# Designing a minibinder against a PadR-family domain

A binder at this site had to cover a chemically mixed surface. One exposed helix offered glycines, hydrophobic side chains and a tyrosine, followed by charged residues of both signs, with loops and strands alongside. Covering nonpolar groups releases water favorably, but covering polar groups carries a cost unless they find new partners.

The target was the PadR N-terminal domain-containing transcription regulator from Steroidobacteraceae, possibly a single domain of the full protein. All structures and binding outcomes here came from a model, and none was measured.

Target sequence: MKRQHLSQTELMVMLAILRLGREAYGVPIADEIDKRTGRELAIGVVYSTLGRLEEDALVRSETGEATAARGGRAKTYFELTAKGLKQVRETQRSLQSLWNGIPQLRSDSA

Starting binder: MSRREKRRALERLYQRIQRLAAEGGVDRGALLREIDAEVEAVDPDPDDLEDFFARAFRALSRR

Modelled complex:
Amino acid sequence: MKRQHLSQTELMVMLAILRLGREAYGVPIADEIDKRTGRELAIGVVYSTLGRLEEDALVRSETGEATAARGGRAKTYFELTAKGLKQVRETQRSLQSLWNGIPQLRSDSA
Amino acid sequence: MSRREKRRALERLYQRIQRLAAEGGVDRGALLREIDAEVEAVDPDPDDLEDFFARAFRALSRR
Repeated sequence: MKRQHLSQTELMVMLAILRLGREAYGVPIADEIDKRTGRELAIGVVYSTLGRLEEDALVRSETGEATAARGGRAKTYFELTAKGLKQVRETQRSLQSLWNGIPQLRSDSA
Repeated sequence: MSRREKRRALERLYQRIQRLAAEGGVDRGALLREIDAEVEAVDPDPDDLEDFFARAFRALSRR
């Protein structure tokens, strides 16, 4: 059974992590998704998604040093693993293959 | 609610999470989603919100 189908939420969280780099923790992840897609995810949903991704070895967490950006408190941040990045690339290729060539979806036909 | 009252409400929720984590067998993702409504009702400052969920996430990890 291929267990590595990413849900839409999982894909969005993983892409947000890639976009944020060193600032990828719960609230910024939710903010990035909201800014880019208009989807407001509760922080509990973000962290539950991160937990599933970590269980599947698609992301890993690290506790970083405190920074002045958030009052000096240490943060737990997230990164994609090599497996996670591979999964995102495979998903992107699959979705783009399905997406390409659909006249109803062409933005310049409006 | 004052910020002090909000922080105390979050601490009570965290203590409940710690008890559940100590019992074992907890579905981590379901619990994190379940407490969203309770945390949203507290309406904490963003830093307190992040701190709470990061602590809850770590408490529910299996080491």

The 63-residue binder faced the target with its second and third helices. Each design was made from, and compared with, the best so far, called the template. Swaps were always in the binder, and the partners named for them belong to the target.

## 1. Arg33→Phe, Asp36→Ile and Ser61→Lys

On helix 2, Arg33 lay against Val45 and hydrogen-bonded to Ser48, close to the like-charged Arg52. Asp36 touched Ala42 and Gly44 and bonded to the backbone of Gly44 and Val45. The binder's Ser61, in the tail, only grazed Glu54.

The triple swap outperformed the start in silico and became the template. Phe33 rested on Ser48, Ile36 covered Gly44 and Val45, and Lys61 formed a salt bridge with Glu54 and a hydrogen bond to the target's Ser61. Less repulsion, more nonpolar cover and the new ion pair could each have helped, but this design could not separate them.

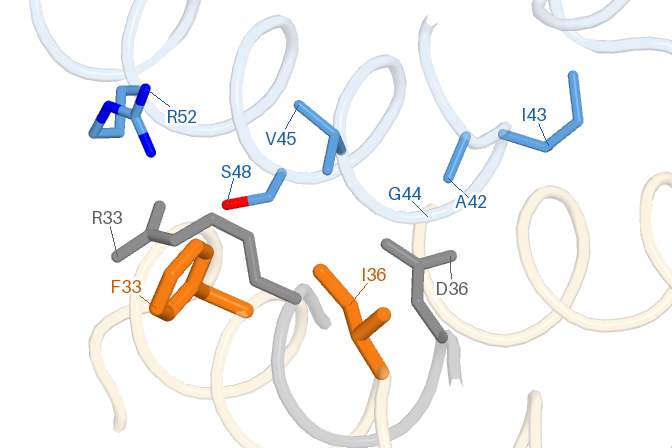
Asp36→Ile and Arg33→Phe near target Gly44, Val45, Ser48 and Arg52, with old side chains gray, new ones orange and target residues blue. Each close-up shows one of several predicted models, with close polar atoms joined by dashes; the text follows the consensus of the predictions, so the two can differ.

## 2. Ile36→Val

Ile36 lay across Gly44 and Val45. With valine there, the design was less likely to bind, by the model. Val36 reached only Gly44, and the binder's Phe33 lost its contact with Ser48. Isoleucine's extra carbon probably helped span this shallow patch.

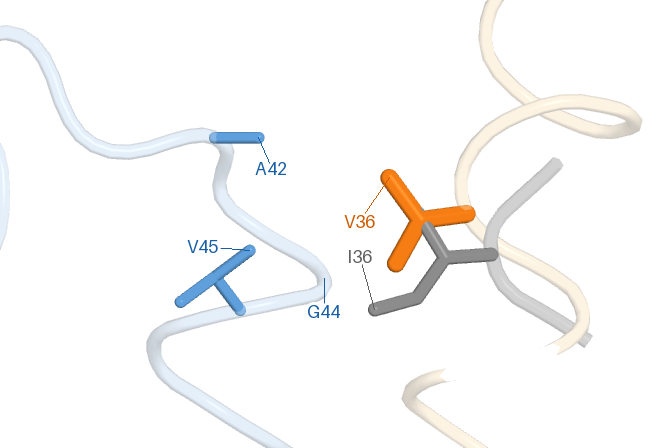
Ile36→Val beside target Ala42, Gly44 and Val45.

## 3. Leu49→Phe

Leu49, on helix 3, had touched Ile43 at the start but made no steady target contact in the template. The swap was predicted to be severely damaging, and no reliable complex emerged. The contacts did not explain this, though a larger ring may have crowded the binder's own helices.

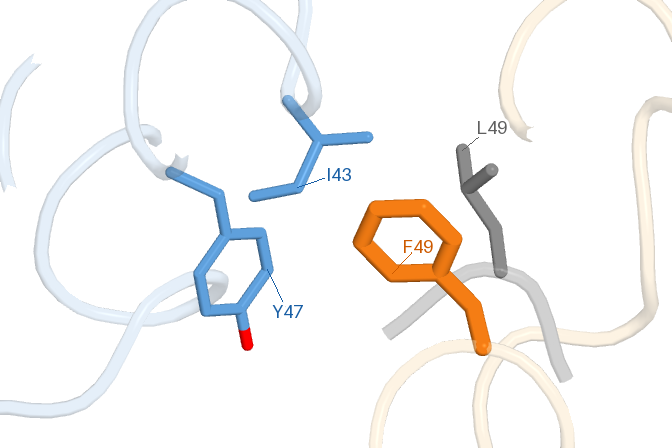
Leu49→Phe near target Ile43 and Tyr47.

## 4. Glu50→Ser

Glu50, on helix 3, nestled among Tyr25, Val27 and Tyr47, hydrogen-bonding to Tyr47 and the Val27 backbone. The serine design underperformed badly in silico, and the model could not place it with confidence. Exposed backbone NH groups at the start of a helix suit a carboxylate, which a short, neutral hydroxyl probably could not replace.

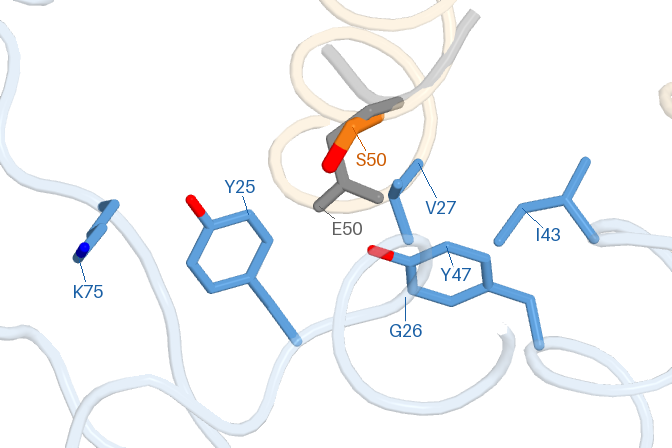
Glu50→Ser among target Tyr25, Gly26, Val27 and Tyr47.

## 5. Phe33→Arg

Phe33 rested on Ser48, and this swap restored the starting residue. By the model, the design was far less likely to bind, and its position on the target was uncertain. A positive charge beside Arg52 was a plausible cause. The reversal suggested that removing Arg33 mattered, at least alongside Ile36 and Lys61.

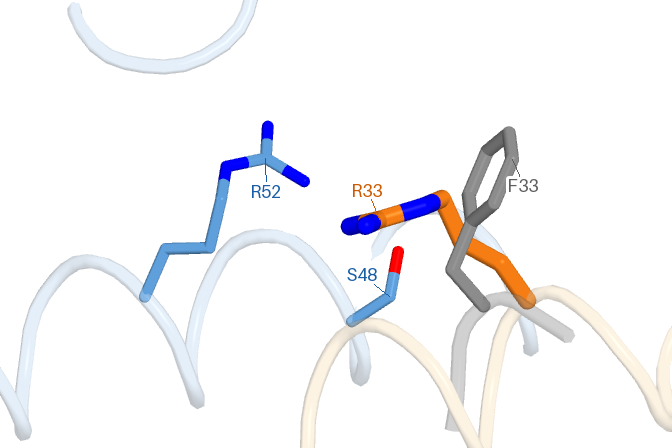
Phe33→Arg next to target Ser48 and Arg52.

## 6. Phe57→Tyr

Phe57, on helix 3, sat between helix and strands, touching the target's Tyr47, Leu50, Gly51, Ser61, Thr76 and Phe78. Tyrosine was predicted to be advantageous and entered the template. The ring stayed against Tyr47, Leu50, Gly51 and Phe78, and hydrogen bonds formed to Glu54 and the Leu50 backbone. The hydroxyl apparently satisfied the polar edge of a largely hydrophobic hollow.

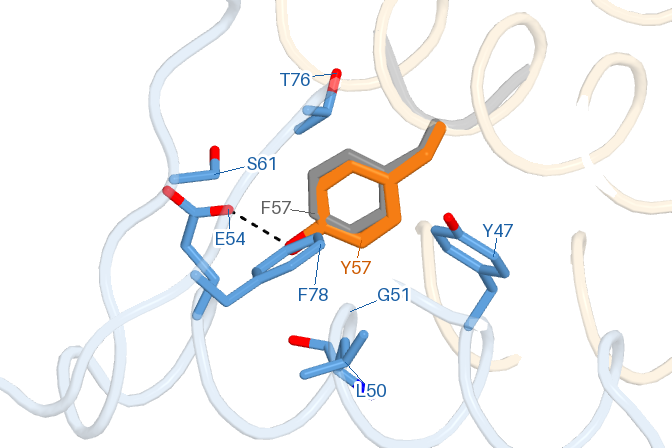
Phe57→Tyr among target Tyr47, Leu50, Gly51, Glu54 and Phe78.

## 7. Ile36→Val, Glu40→Asp and Tyr57→Leu

Ile36 covered Gly44 and Val45, Glu40 on helix 2 brushed Ala42, and Tyr57 filled its hollow and bonded to Leu50 and Glu54. Together the swaps underperformed by a wide margin in silico, leaving no dependable bound structure. Val36 had already been unfavorable, and leucine lacked both ring and hydroxyl, but the loss could not be assigned to one swap.

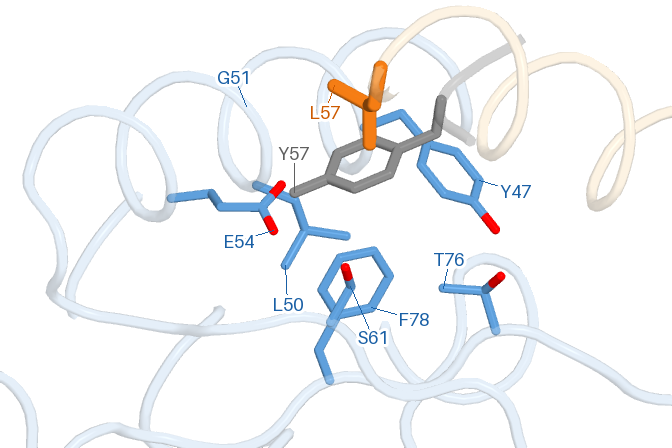
Tyr57→Leu among target Tyr47, Leu50, Glu54 and Phe78.

## 8. Gly29→Ser

Gly29, early in helix 2, hydrogen-bonded to Ser48 through its backbone. Serine made the design more likely to bind, by the model, and was carried forward. It kept that bond, added bonds to the side chain and backbone of Ser48, and leaned on Arg52. A small hydroxyl seemed well matched to this close, polar approach.

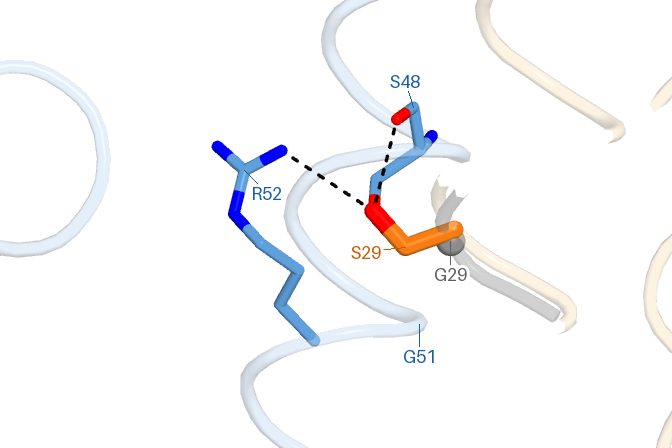
Gly29→Ser beside target Ser48, Gly51 and Arg52.

## 9. Arg58→Asn

Arg58, on helix 3, lay along Thr63 and Thr76 and hydrogen-bonded to the latter. The asparagine design outperformed the template in silico and replaced it. Asn58 kept the Thr76 bond, while the binder's Asp27 gained a salt bridge with Arg52 and its Ala54 settled on Tyr47. The shorter, neutral side chain may have let the whole binder seat better.

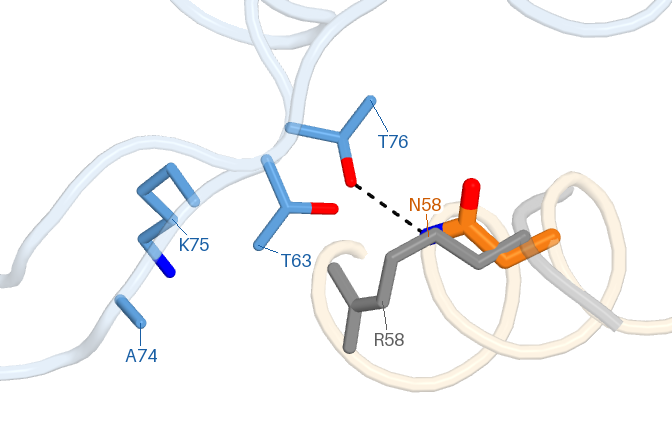
Arg58→Asn near target Thr63, Lys75 and Thr76.

## 10. Phe33→Leu

By now Phe33 only skimmed Val45 and Ser48. Leucine was predicted to be tolerated, with no clear gain, so phenylalanine stayed. Leu33 packed against both residues, although the binder's Asp51 lost a salt bridge with Arg73. Set beside the arginine result, this suggested that an uncharged, hydrophobic side chain mattered more than a ring.

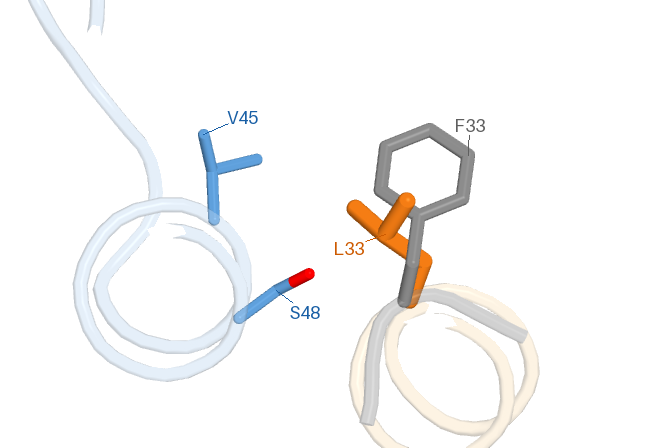
Phe33→Leu against target Val45 and Ser48.

## 11. Arg28→Leu

Arg28, at the start of helix 2, formed a salt bridge with Glu54. The model made the leucine design much less likely to bind. Leu28 touched Gly51 and bonded to Glu55 through its backbone, but the salt bridge was gone, as was that between the binder's Asp27 and Arg52. Nonpolar contact was apparently a poor substitute for charge pairing here.

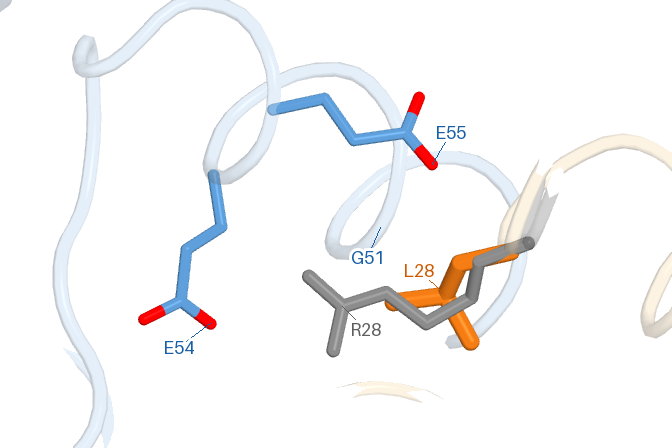
Arg28→Leu near target Gly51, Glu54 and Glu55.

## 12. Arg28→Ser

The same arginine, paired with Glu54, was exchanged for a small polar residue. This was predicted to be highly damaging. Ser28 made only a backbone bond to Glu55, the binder's Ser29 shifted toward Glu55, and Asp27 again lost Arg52. Since both neutral replacements fared poorly, the positive charge probably mattered, perhaps along with arginine's reach.

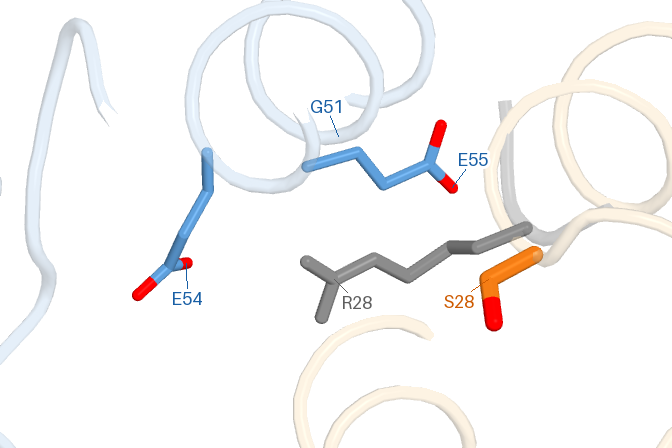
Arg28→Ser near target Gly51, Glu54 and Glu55.

## 13. Ile35→Ala, Ile36→Asn and Glu50→Asp

Ile35, on helix 2, had no steady target contact. Ile36 covered Gly44 and Val45, and Glu50 bonded to Val27 and Tyr47. In silico, the combination underperformed severely.

Asp50 kept those bonds but no longer packed against Tyr47. Asn36 touched Ala42 and bonded to the Gly44 backbone, leaving Val45, while Ala35 remained out of contact. Lost hydrophobic cover or a loosened binder core might have been responsible, but no swap was isolated.

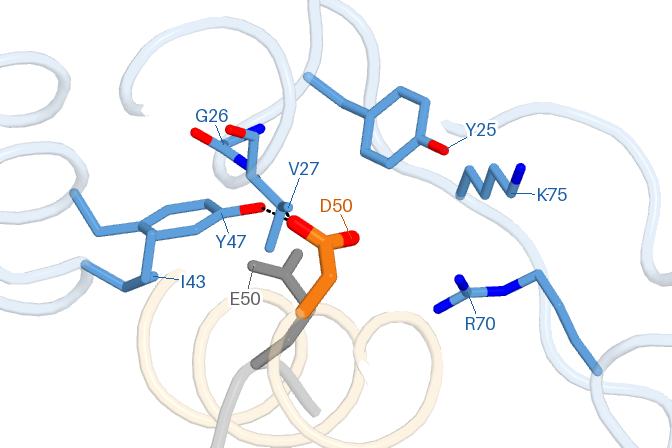
Glu50→Asp among target Tyr25, Val27, Tyr47 and Lys75.

## 14. Asp27→Asn

Asp27, in the loop before helix 2, paired with Arg52 but also lay near the like-charged Glu55. The amide version was less likely to bind, by the model. Asn27 hydrogen-bonded to Glu55 and gave up the salt bridge, and the binder's Ala54 left Tyr47. The attraction to Arg52 seemed to outweigh the nearby repulsion.

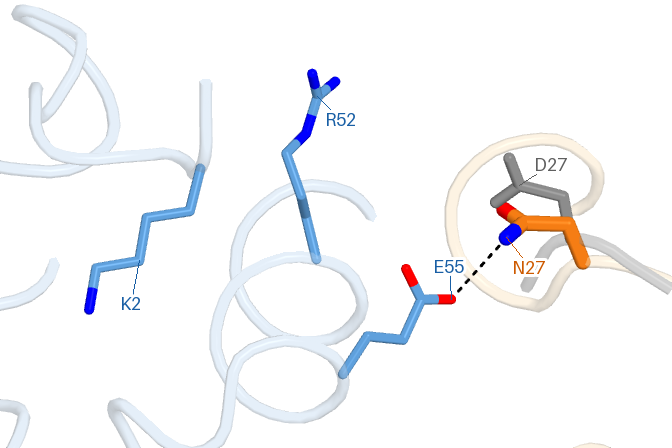
Asp27→Asn near target Arg52 and Glu55.

## 15. Phe53→Tyr

Phe53, on helix 3, lay over Ile43, Gly44 and Tyr47. Tyrosine performed about equally in silico, and the template was unchanged. The ring kept its partners, though the binder's Ala54 lost Tyr47. Unlike at position 57, the hydroxyl found no hydrogen bond to the target, which probably explained the lack of gain.

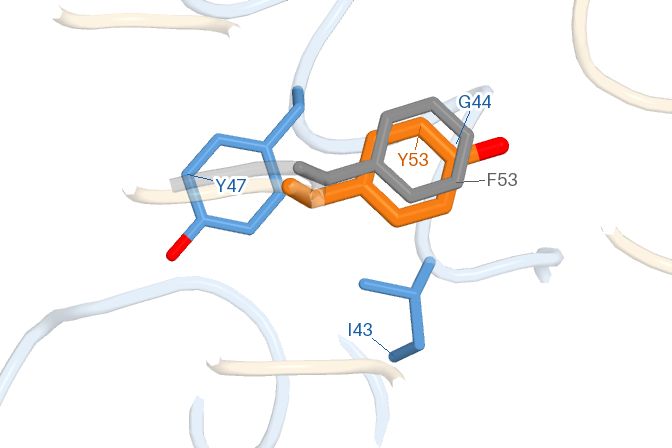
Phe53→Tyr over target Ile43, Gly44 and Tyr47.

## 16. Ser29→Phe

Ser29 hydrogen-bonded to Ser48 and leaned on Arg52. Phenylalanine was predicted to be damaging. It lay against Gly51 and Glu55 and kept only its backbone bond to Ser48, while the binder's Tyr57 lost its bond to Leu50. Like glycine, it lacked the hydroxyl, and its bulk may also have nudged the interface.

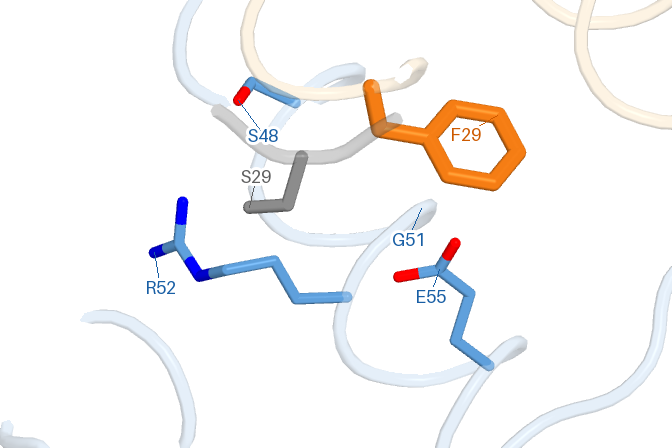
Ser29→Phe near target Ser48, Gly51, Arg52 and Glu55.

## 17. Ala30→Gln, Glu50→Asp and Phe53→Leu

Ala30, on helix 2, scarcely reached Arg52. Glu50 bonded to Val27 and Tyr47, and Phe53 covered Ile43, Gly44 and Tyr47. This design was far less likely to bind, by the model, which found no convincing arrangement for it. Losing a flat ring over Gly44 was one possible cause, though the swaps were confounded.

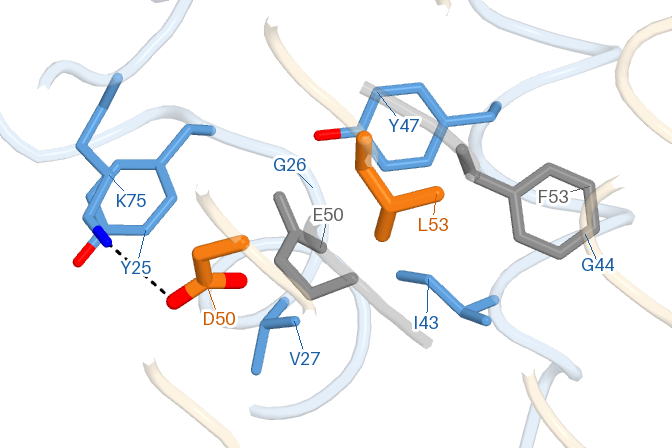
Glu50→Asp and Phe53→Leu near target Val27, Ile43, Gly44 and Tyr47.

## 18. Glu50→Asp

Here Glu50, which touched Tyr25 and bonded to Val27 and Tyr47, was shortened on its own. The swap was predicted to be tolerated, without improving on the template. Asp50 kept those partners, added a bond to the Gly26 backbone and formed a salt bridge with Lys75. The carboxylate thus seemed more important than its length, and the losses in designs 13 and 17 probably arose from the other swaps or their combination.

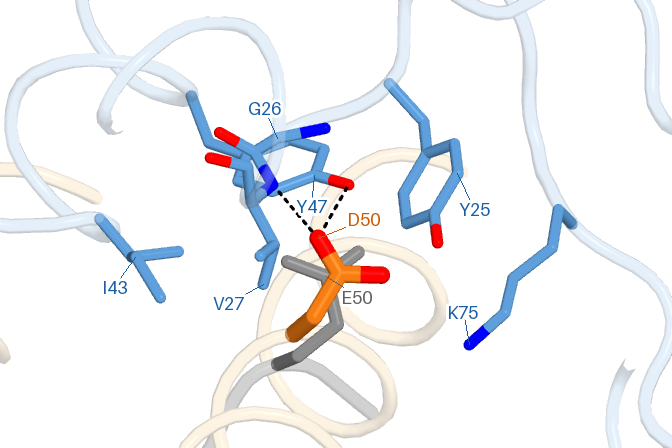
Glu50→Asp among target Gly26, Val27, Tyr47 and Lys75.

## What the predictions favored

The best overall was design 9, carrying Gly29→Ser, Arg33→Phe, Asp36→Ile, Phe57→Tyr, Arg58→Asn and Ser61→Lys. It far outperformed the start in silico, with a confidently modelled interface.

Final binder: MSRREKRRALERLYQRIQRLAAEGGVDRSALLFEIIAEVEAVDPDPDDLEDFFARAYNALKRR

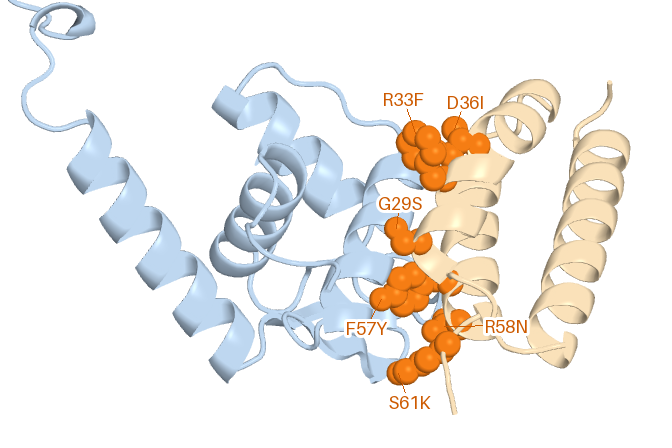
The final complex, with the target pale blue, the binder pale orange and side chains that differ from the start as orange spheres.

The predictions favored hydrophobic cover along the target helix: binder Ile36 over Gly44 and Val45, phenylalanine or leucine at 33, and an aromatic ring at 53. Binder Leu32, never varied, also lay on Tyr47 and Ser48. At 57, tyrosine best combined packing with hydrogen bonding.

Around that core, the model preferred well-matched polar groups: a carboxylate at binder position 50 for Val27 and Tyr47, Ser29 for Ser48, and Asn58 for Thr76. Binder Asp27 and Arg28 complemented the target's Arg52 and Glu54. The swaps to avoid, by these predictions, were neutral residues at 27 or 28, serine at 50, arginine at 33, valine at 36, and phenylalanine at 29 or 49.